Side-chain choices in a nanobody designed against ParB

The target is the chromosome partitioning protein ParB from Alphaproteobacteria, possibly a single domain of it: MARNEPVQIHEISVDEIYVPAPRRKTLKDAKVEELAEDILENGQLRPIQVRLGKDRYVLIEGYHRLQACMSLGEKIIEAYIVQAKKF

The starting nanobody is: QVKLEESGGGLVQAGRSLRLSCAASEHFDEFYNMGWFRQAPGKERESVAVIDFIDSDPSYADSVKGRFTISRDNAKKTLYLQMNSLKPEDTAVYYCAARSILNLDEISWGQGTQVTVSS

Predicted structure:
Amino acid sequence: MARNEPVQIHEISVDEIYVPAPRRKTLKDAKVEELAEDILENGQLRPIQVRLGKDRYVLIEGYHRLQACMSLGEKIIEAYIVQAKKF
Amino acid sequence: QVKLEESGGGLVQAGRSLRLSCAASEHFDEFYNMGWFRQAPGKERESVAVIDFIDSDPSYADSVKGRFTISRDNAKKTLYLQMNSLKPEDTAVYYCAARSILNLDEISWGQGTQVTVSS
Repeated sequence: MARNEPVQIHEISVDEIYVPAPRRKTLKDAKVEELAEDILENGQLRPIQVRLGKDRYVLIEGYHRLQACMSLGEKIIEAYIVQAKKF
Repeated sequence: QVKLEESGGGLVQAGRSLRLSCAASEHFDEFYNMGWFRQAPGKERESVAVIDFIDSDPSYADSVKGRFTISRDNAKKTLYLQMNSLKPEDTAVYYCAARSILNLDEISWGQGTQVTVSS
């Protein structure tokens, strides 16, 4: 499947994002702190990737970016909404 | 490394049923999805049934809809494929596959189990 650019960036609530339990175990506090400082200094955040689930978004990529935004008190994060992976 | 072991294949007459099992070495919360695939002689491997572990939403190839059912037992770390109303065209080696939730490019495959359906 060929991709057509540009891809739509969405602003979604951090409260609507489900993070699978094994991914939560990968948290590195130092990486979160580094990303939070970058967000404060540059105002730049590369969008995370989520997919639609039945009741909420499901995090695909960008766990540390999500945590960095939350640590700064942000309630909204920029994301690409990607299709669910099949085989 | 995740290990997957299929069982339950065999020779069966058309119209009969078989149940395939796939035992995994890890809990299913380590997986994004799992599925059953098959490869008949001289053909490419094709998807048969896939289940998403986040929404628990199964999908099926058109050729097996209504006849095959994918299911699981989390406590036994085992995925099942119930195959009813078997046809000779269902003859193939059946493979179990699992996609890692932490690395979506990582797919583990079983060794396969032969299913042969005779007329």

Residues are numbered sequentially along each chain, without an antibody numbering scheme. The site on the target combines a basic strand and loop around Arg51 and Lys54, a nonpolar patch of Pro20, Pro22, Val58 and Ile60, and a tail ending in Lys85, Lys86 and Phe87. The binder's CDR2 faces the basic strand and loop, its CDR3 reaches the patch and the tail, and its CDR1 touches Arg51 and the tail.

All structures and effects on binding are computed, not measured, and reflect how a structure prediction model judges the interface. Each mutant is made from the incumbent, the best design so far, and compared with it. Substitutions always refer to the binder.

The first mutant combines Asp29→Ser, Tyr32→Phe and Ile107→Val, and is predicted to be damaging. In the incumbent, Tyr32 lies against the target's Arg51 and Lys85, hydrogen bonding to the former and to the backbone of the latter. Ile107 touches target Phe87, while Asp29 only grazes target Pro22. The mutant cannot be placed reliably, so its contacts are unknown. Losing the tyrosine hydroxyl is a plausible cost, though shortening residue 107 may also matter.

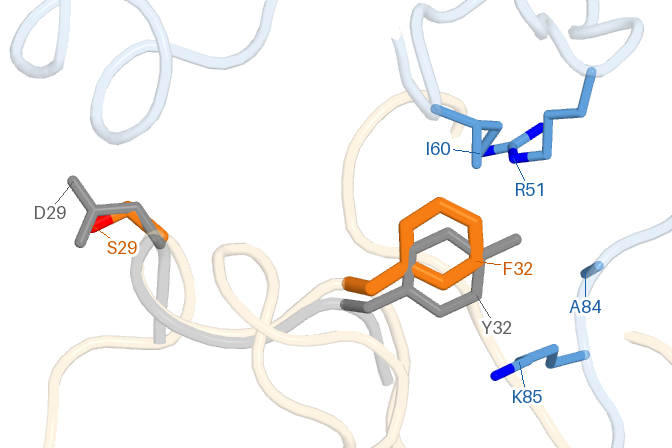
Tyr32→Phe and Asp29→Ser with target Arg51, Ile60 and Lys85; in close-ups, old side chains are gray, new ones orange and target residues blue. The close-ups each come from a single predicted structure, whose polar contacts are dashed; only those that persist from model to model count as bonds in the text.

For Asn33→Ile, Asp52→Gln and Asp55→Tyr, the predicted effect is negative. Both CDR2 aspartates form salt bridges with target Arg51, and Asn33 in CDR1 hydrogen bonds to the backbone of target Lys85. Glutamine and tyrosine carry no charge, and an isoleucine side chain cannot hydrogen bond. No dependable pose emerges, perhaps because so many polar anchors go at once.

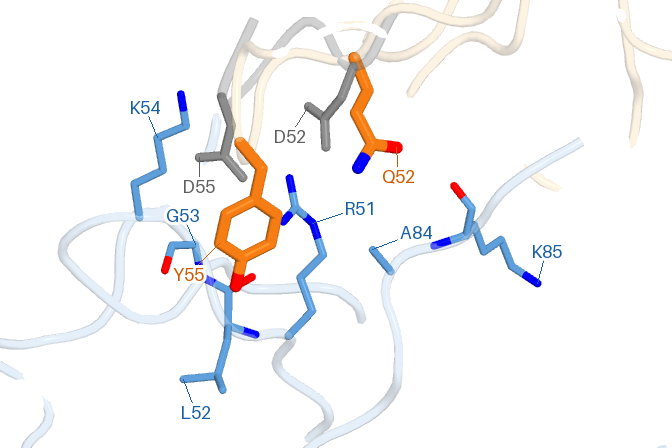
Asp55→Tyr and Asp52→Gln, laid onto the earlier design's pose, near target Arg51, Gly53 and Lys54.

Glu30→Arg, Asp55→Tyr and Ala97→Met together are predicted to be severely damaging. The binding geometry becomes uncertain. Position 55 again gives up its charge beside target Arg51, and position 30, at the edge near target Pro22, brings a positive charge toward an already basic site. Methionine may also crowd target Phe87, which sits against the small Ala97.

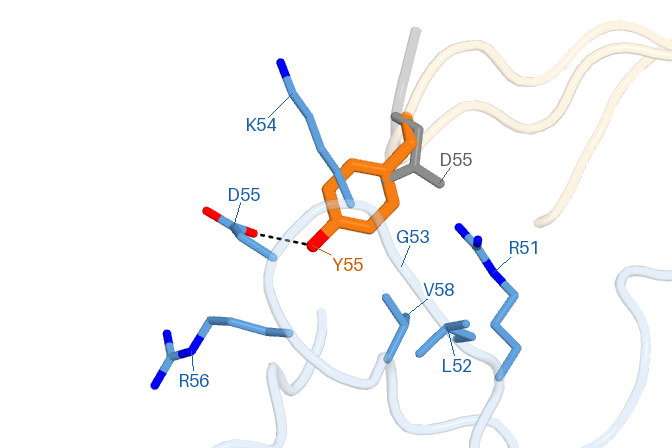
Asp55→Tyr with target Arg51, Gly53, Lys54 and Arg56.

Pairing Tyr32→His with Arg99→Asp has a negative predicted effect, and the model settles on no clear pose. Arg99 in CDR3 lies close to the like-charged target Lys85, so an acid might seem suitable. But the long arginine also packs against that lysine and target Phe87, surfaces that aspartate may be too short to cover. Histidine likewise lacks the reach of Tyr32, and either change could be responsible.

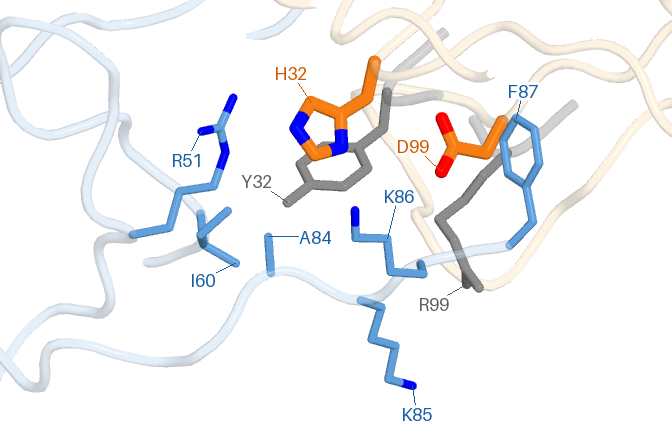
Tyr32→His and Arg99→Asp with target Arg51, Lys85 and Phe87.

The mutant with Asn33→Gly and Asp57→Trp is predicted to be strongly advantageous. Asp57 has no stable partner, whereas Trp57 rests against the target's Gly53 and Lys54. A broad indole suits the exposed backbone of a glycine and the hydrocarbon stem of a lysine, so this added surface may explain the gain.

Gly33 gives up the hydrogen bond to target Lys85, and the contacts with the tail rearrange. Target Phe87 leaves the binder's Ala97 and Ile107 and meets Tyr32, while target Lys86 gains packing with Val50 and a backbone hydrogen bond with Asp52. Both substitutions are carried forward.

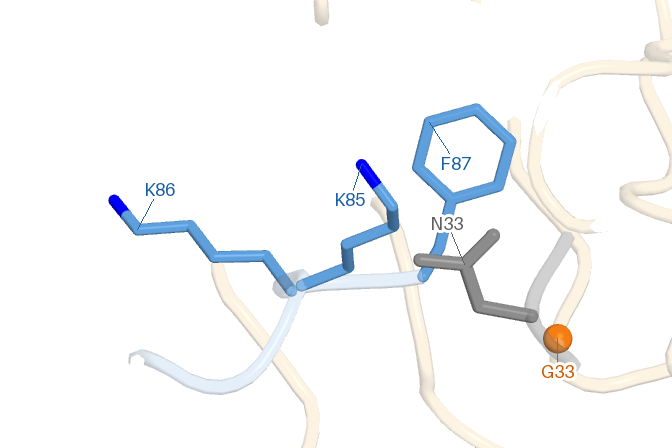
Asn33→Gly with target Lys85, Lys86 and Phe87.

With Glu30→Ile, Met34→Phe and Val50→Lys, the predicted effect is strongly negative. The first two positions barely reach the target, but Val50 packs against its Lys86 and Phe87. A lysine there would put a positive charge beside another lysine and a nonpolar ring. Met34 usually points into a nanobody's core, so phenylalanine could also disturb the fold. Without a trustworthy pose, both explanations remain inferences.

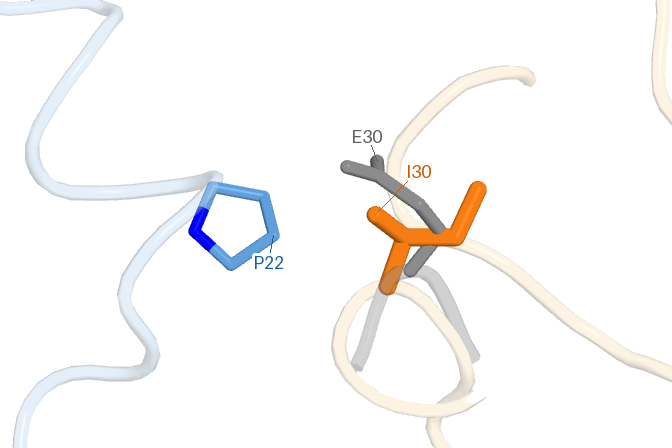
Glu30→Ile, laid onto the earlier design's pose, beside target Pro22.

Three CDR3 substitutions, Arg99→Leu, Ile101→His and Leu102→Asp, are predicted to be highly damaging. In the incumbent, Ile101 covers target Pro20 and Pro22, and Leu102 also lies on Pro22. Proline rings offer hydrocarbon surface that polar replacements should match poorly. Leucine at 99 also cannot make the arginine's hydrogen bond to the backbone of target Phe87. The mutant's placement is unresolved.

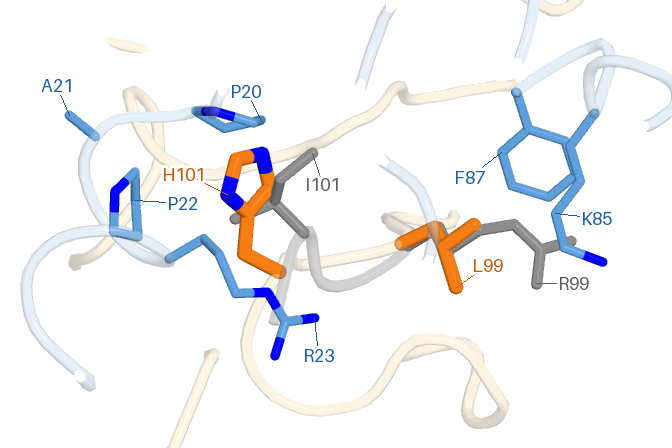
Ile101→His and Arg99→Leu, laid onto the earlier design's pose, with target Pro20, Pro22, Lys85 and Phe87.

Gly33→Tyr with Leu104→Phe gives a large negative predicted effect. Tyr33 makes far more contact than glycine, hydrogen bonding to target Arg51 and packing on Arg51, Lys86 and Phe87. However, the binder's Tyr32 loses its hold on target Arg51 and its bond to the Lys85 backbone, and moves toward Pro20 and Ile60. Phe104 keeps the leucine's contact with target Ile60 but drops Lys85. The new contacts appear to displace more useful ones.

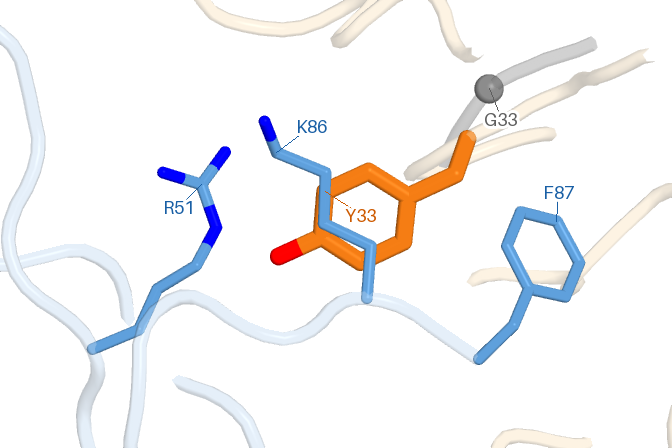
Gly33→Tyr with target Arg51, Lys86 and Phe87.

The next mutant carries Asp29→Ile, Tyr32→Trp and Trp57→Asp, and is predicted to be severely damaging. Ile29 gains packing on target Pro22. Trp32 reaches target Val58 and Ile60 and still bonds to the Lys85 backbone, but loses the hydrogen bond to Arg51. The restored Asp57 forms a salt bridge with target Lys86 instead of covering Gly53 and Lys54. An exposed salt bridge may be poor compensation for that packing, although the loss cannot be assigned to one position.

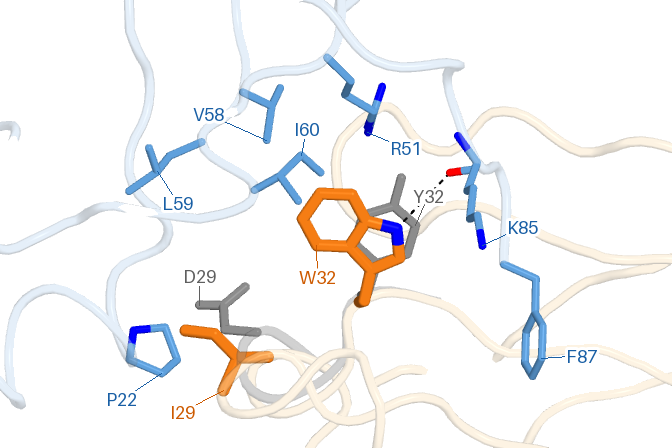
Tyr32→Trp and Asp29→Ile with target Pro22, Arg51, Val58, Ile60 and Lys85.

The predicted effect of Ile101→Asn and Leu102→Met is strongly negative, with no convincing pose. Only the two residues covering target Pro20 and Pro22 change, which points to this part of CDR3 as sensitive. Methionine remains nonpolar, so the polar asparagine is the likelier culprit, but neither is tested alone.

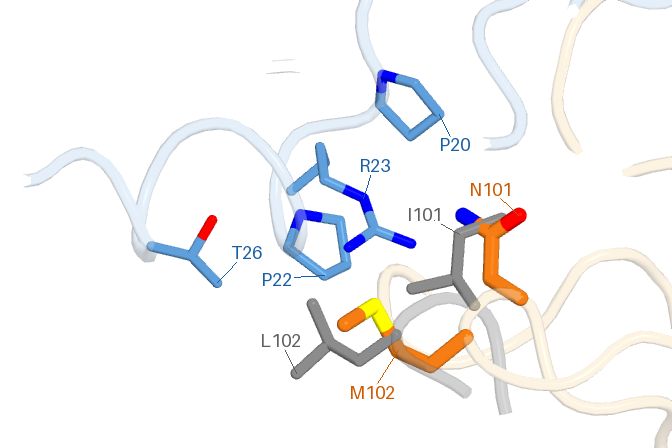
Ile101→Asn and Leu102→Met with target Pro20, Pro22, Arg23 and Thr26.

Gly33→Asn, Phe53→Leu and Asp55→Glu are together predicted to be advantageous. The returning Asn33 recovers its hydrogen bond to the target's Lys85 backbone and its packing on Phe87. The binder's Ala97 and Ile107 regain that ring, and Arg99 bonds to the backbone of target Lys86, while the tail contacts gained alongside Gly33 disappear.

In the incumbent, Asp55 pairs with both Arg51 and Arg56 of the target. The longer Glu55 keeps only the Arg56 salt bridge but still lies along Gly53 and Lys54. Residue 53 of the binder makes no lasting contact in either form. All three substitutions are kept. Since this design improves without Gly33, Trp57 becomes the more likely source of the earlier gain.

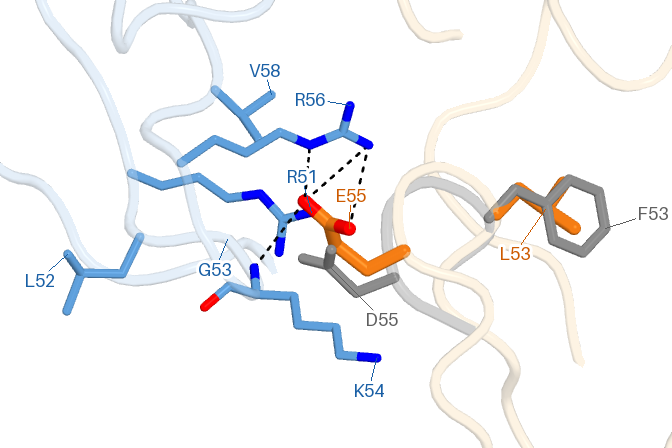
Asp55→Glu and Phe53→Leu with target Arg51, Gly53, Lys54 and Arg56.

For Phe28→Leu, Ser56→Gly and Ser100→Leu, one in each CDR, the predicted effect is positive. None of these positions steadily touches the target before or after, so their own contacts do not explain the result. Nearby, the binder's Ile54 gains target Pro20 and its Leu102 gains target Thr26, which may reflect small shifts in the loops. This mutant becomes the incumbent.

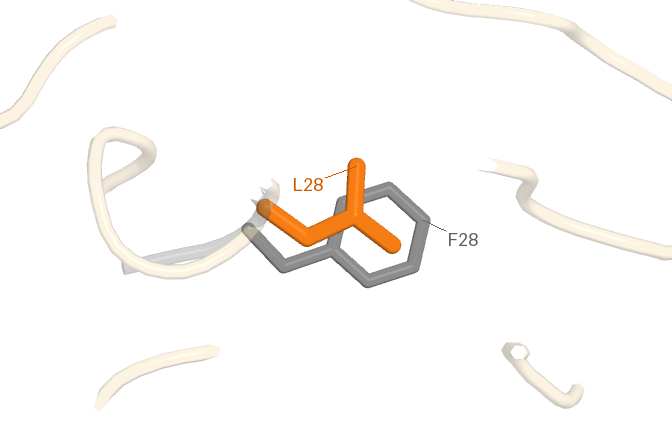
Phe28→Leu, with no target residue close enough to be drawn.

Combining Trp57→Thr, Arg99→Lys and Ile101→Phe is predicted to be very damaging. Phe101 extends from the target's two prolines to its Arg23 and Ile60, and Lys99 preserves the bond to the Lys86 backbone while packing on Phe87 instead of Lys85. Thr57, however, no longer reaches target Gly53 and Lys54, and the binder's Leu102 slips off target Thr26. As with aspartate at 57, losing the indole accompanies a large decline despite new contacts elsewhere.

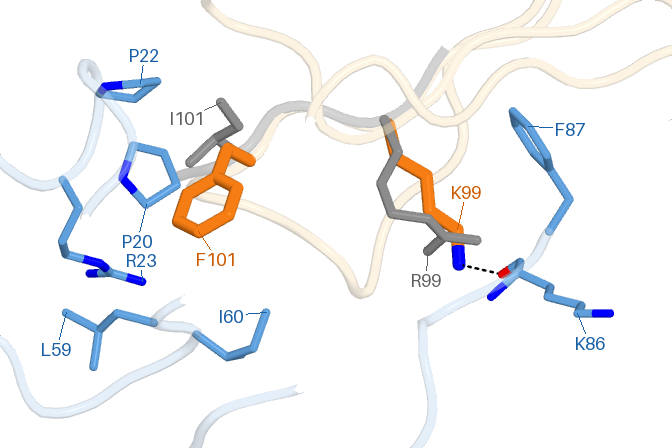
Ile101→Phe and Arg99→Lys with target Pro20, Pro22, Arg23, Ile60, Lys86 and Phe87.

A mutant bearing Asp29→Trp, Glu30→Val and Leu104→Gln has a strongly negative predicted effect and cannot be positioned with confidence. The old contacts are modest: Glu30 rests on target Pro22, Asp29 grazes it, and Leu104 only brushes target Ile60 and Lys85. They hardly account for so large a loss, though removing two acids may weaken attraction to the basic target.

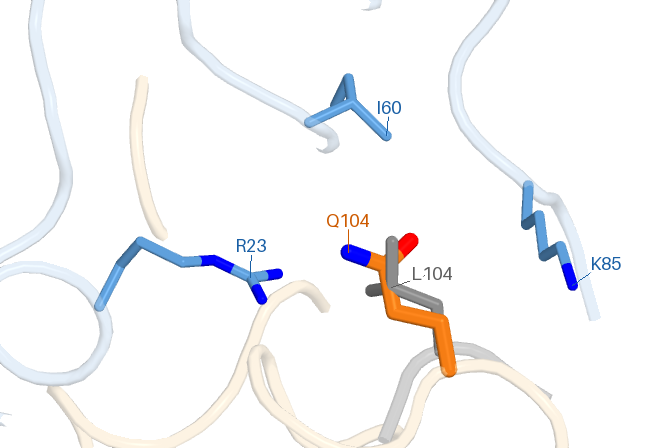
Leu104→Gln with target Arg23, Ile60 and Lys85.

Asp29→Tyr, Glu30→Ile and Tyr32→Trp are predicted to be severely damaging. Tyr29 picks up packing on target Pro22 while Ile30 mostly loses it. Trp32 again spreads onto target Val58 and Ile60 and again forfeits the hydrogen bond to Arg51. Trp57 is present this time, so the loss traces to CDR1, plausibly to that missing bond or the missing acids.

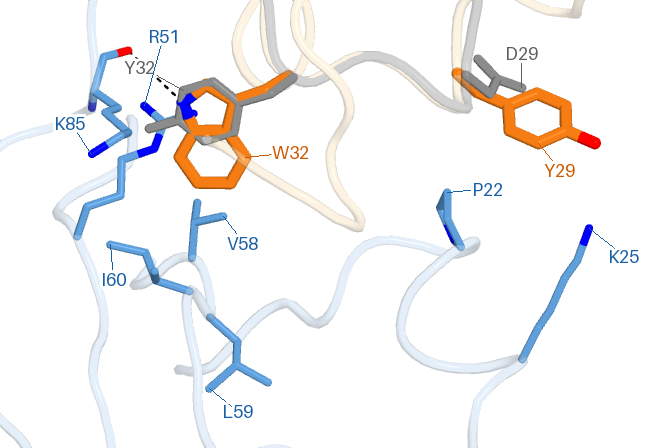
Tyr32→Trp and Asp29→Tyr with target Pro22, Arg51, Val58, Ile60 and Lys85.

For Tyr32→Trp, Met34→Tyr and Val50→Leu, the predicted effect is large and negative, and no reliable pose is found. Besides replacing the tyrosine that links target Arg51 and Lys85, this mutant enlarges two residues near target Phe87, which Val50 packs against and Met34 just reaches. Crowding around that ring is a possible cause.

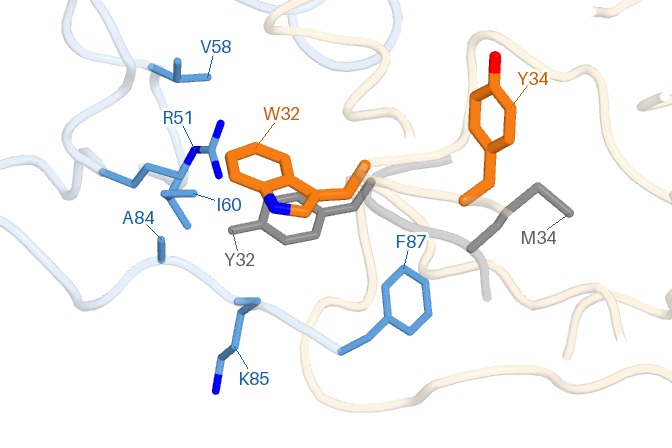
Tyr32→Trp and Met34→Tyr with target Arg51, Lys85 and Phe87.

The best design overall differs from the start by Phe28→Leu, Phe53→Leu, Asp55→Glu, Ser56→Gly, Asp57→Trp and Ser100→Leu. It is predicted to be far better than the starting nanobody, with a confidently modelled interface. Its sequence is: QVKLEESGGGLVQAGRSLRLSCAASEHLDEFYNMGWFRQAPGKERESVAVIDLIEGWPSYADSVKGRFTISRDNAKKTLYLQMNSLKPEDTAVYYCAARLILNLDEISWGQGTQVTVSS

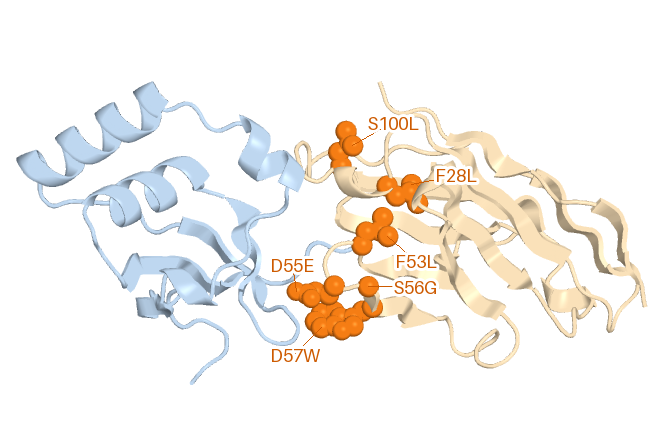
The whole final complex, with the target pale blue, the binder pale orange and side chains that differ from the start as orange spheres.

Against the target's basic strand and loop, the predictions favor a binder with tyrosine at 32, linking Arg51 to the Lys85 backbone, and acids at 52 and 55, pairing with Arg51 and Arg56. They also favor tryptophan at 57 over target Gly53 and Lys54. The target's prolines are best met by the aliphatic Ile54, Ile101 and Leu102. Its Phe87 rests among the binder's Asn33, Phe37, Val50, Ala97 and Ile107, while Arg99 holds the neighbouring lysines through packing and a bond to the backbone.

The predictions disfavor replacing the binder's Tyr32, removing its CDR1 or CDR2 acids at 29, 30, 52 and 55, shrinking Trp57, putting polar groups on the proline patch, and adding bulk or positive charge around target Phe87. Because every mutant changes several residues, these preferences are inferred from combinations, and extra contacts alone do not ensure a better predicted interface.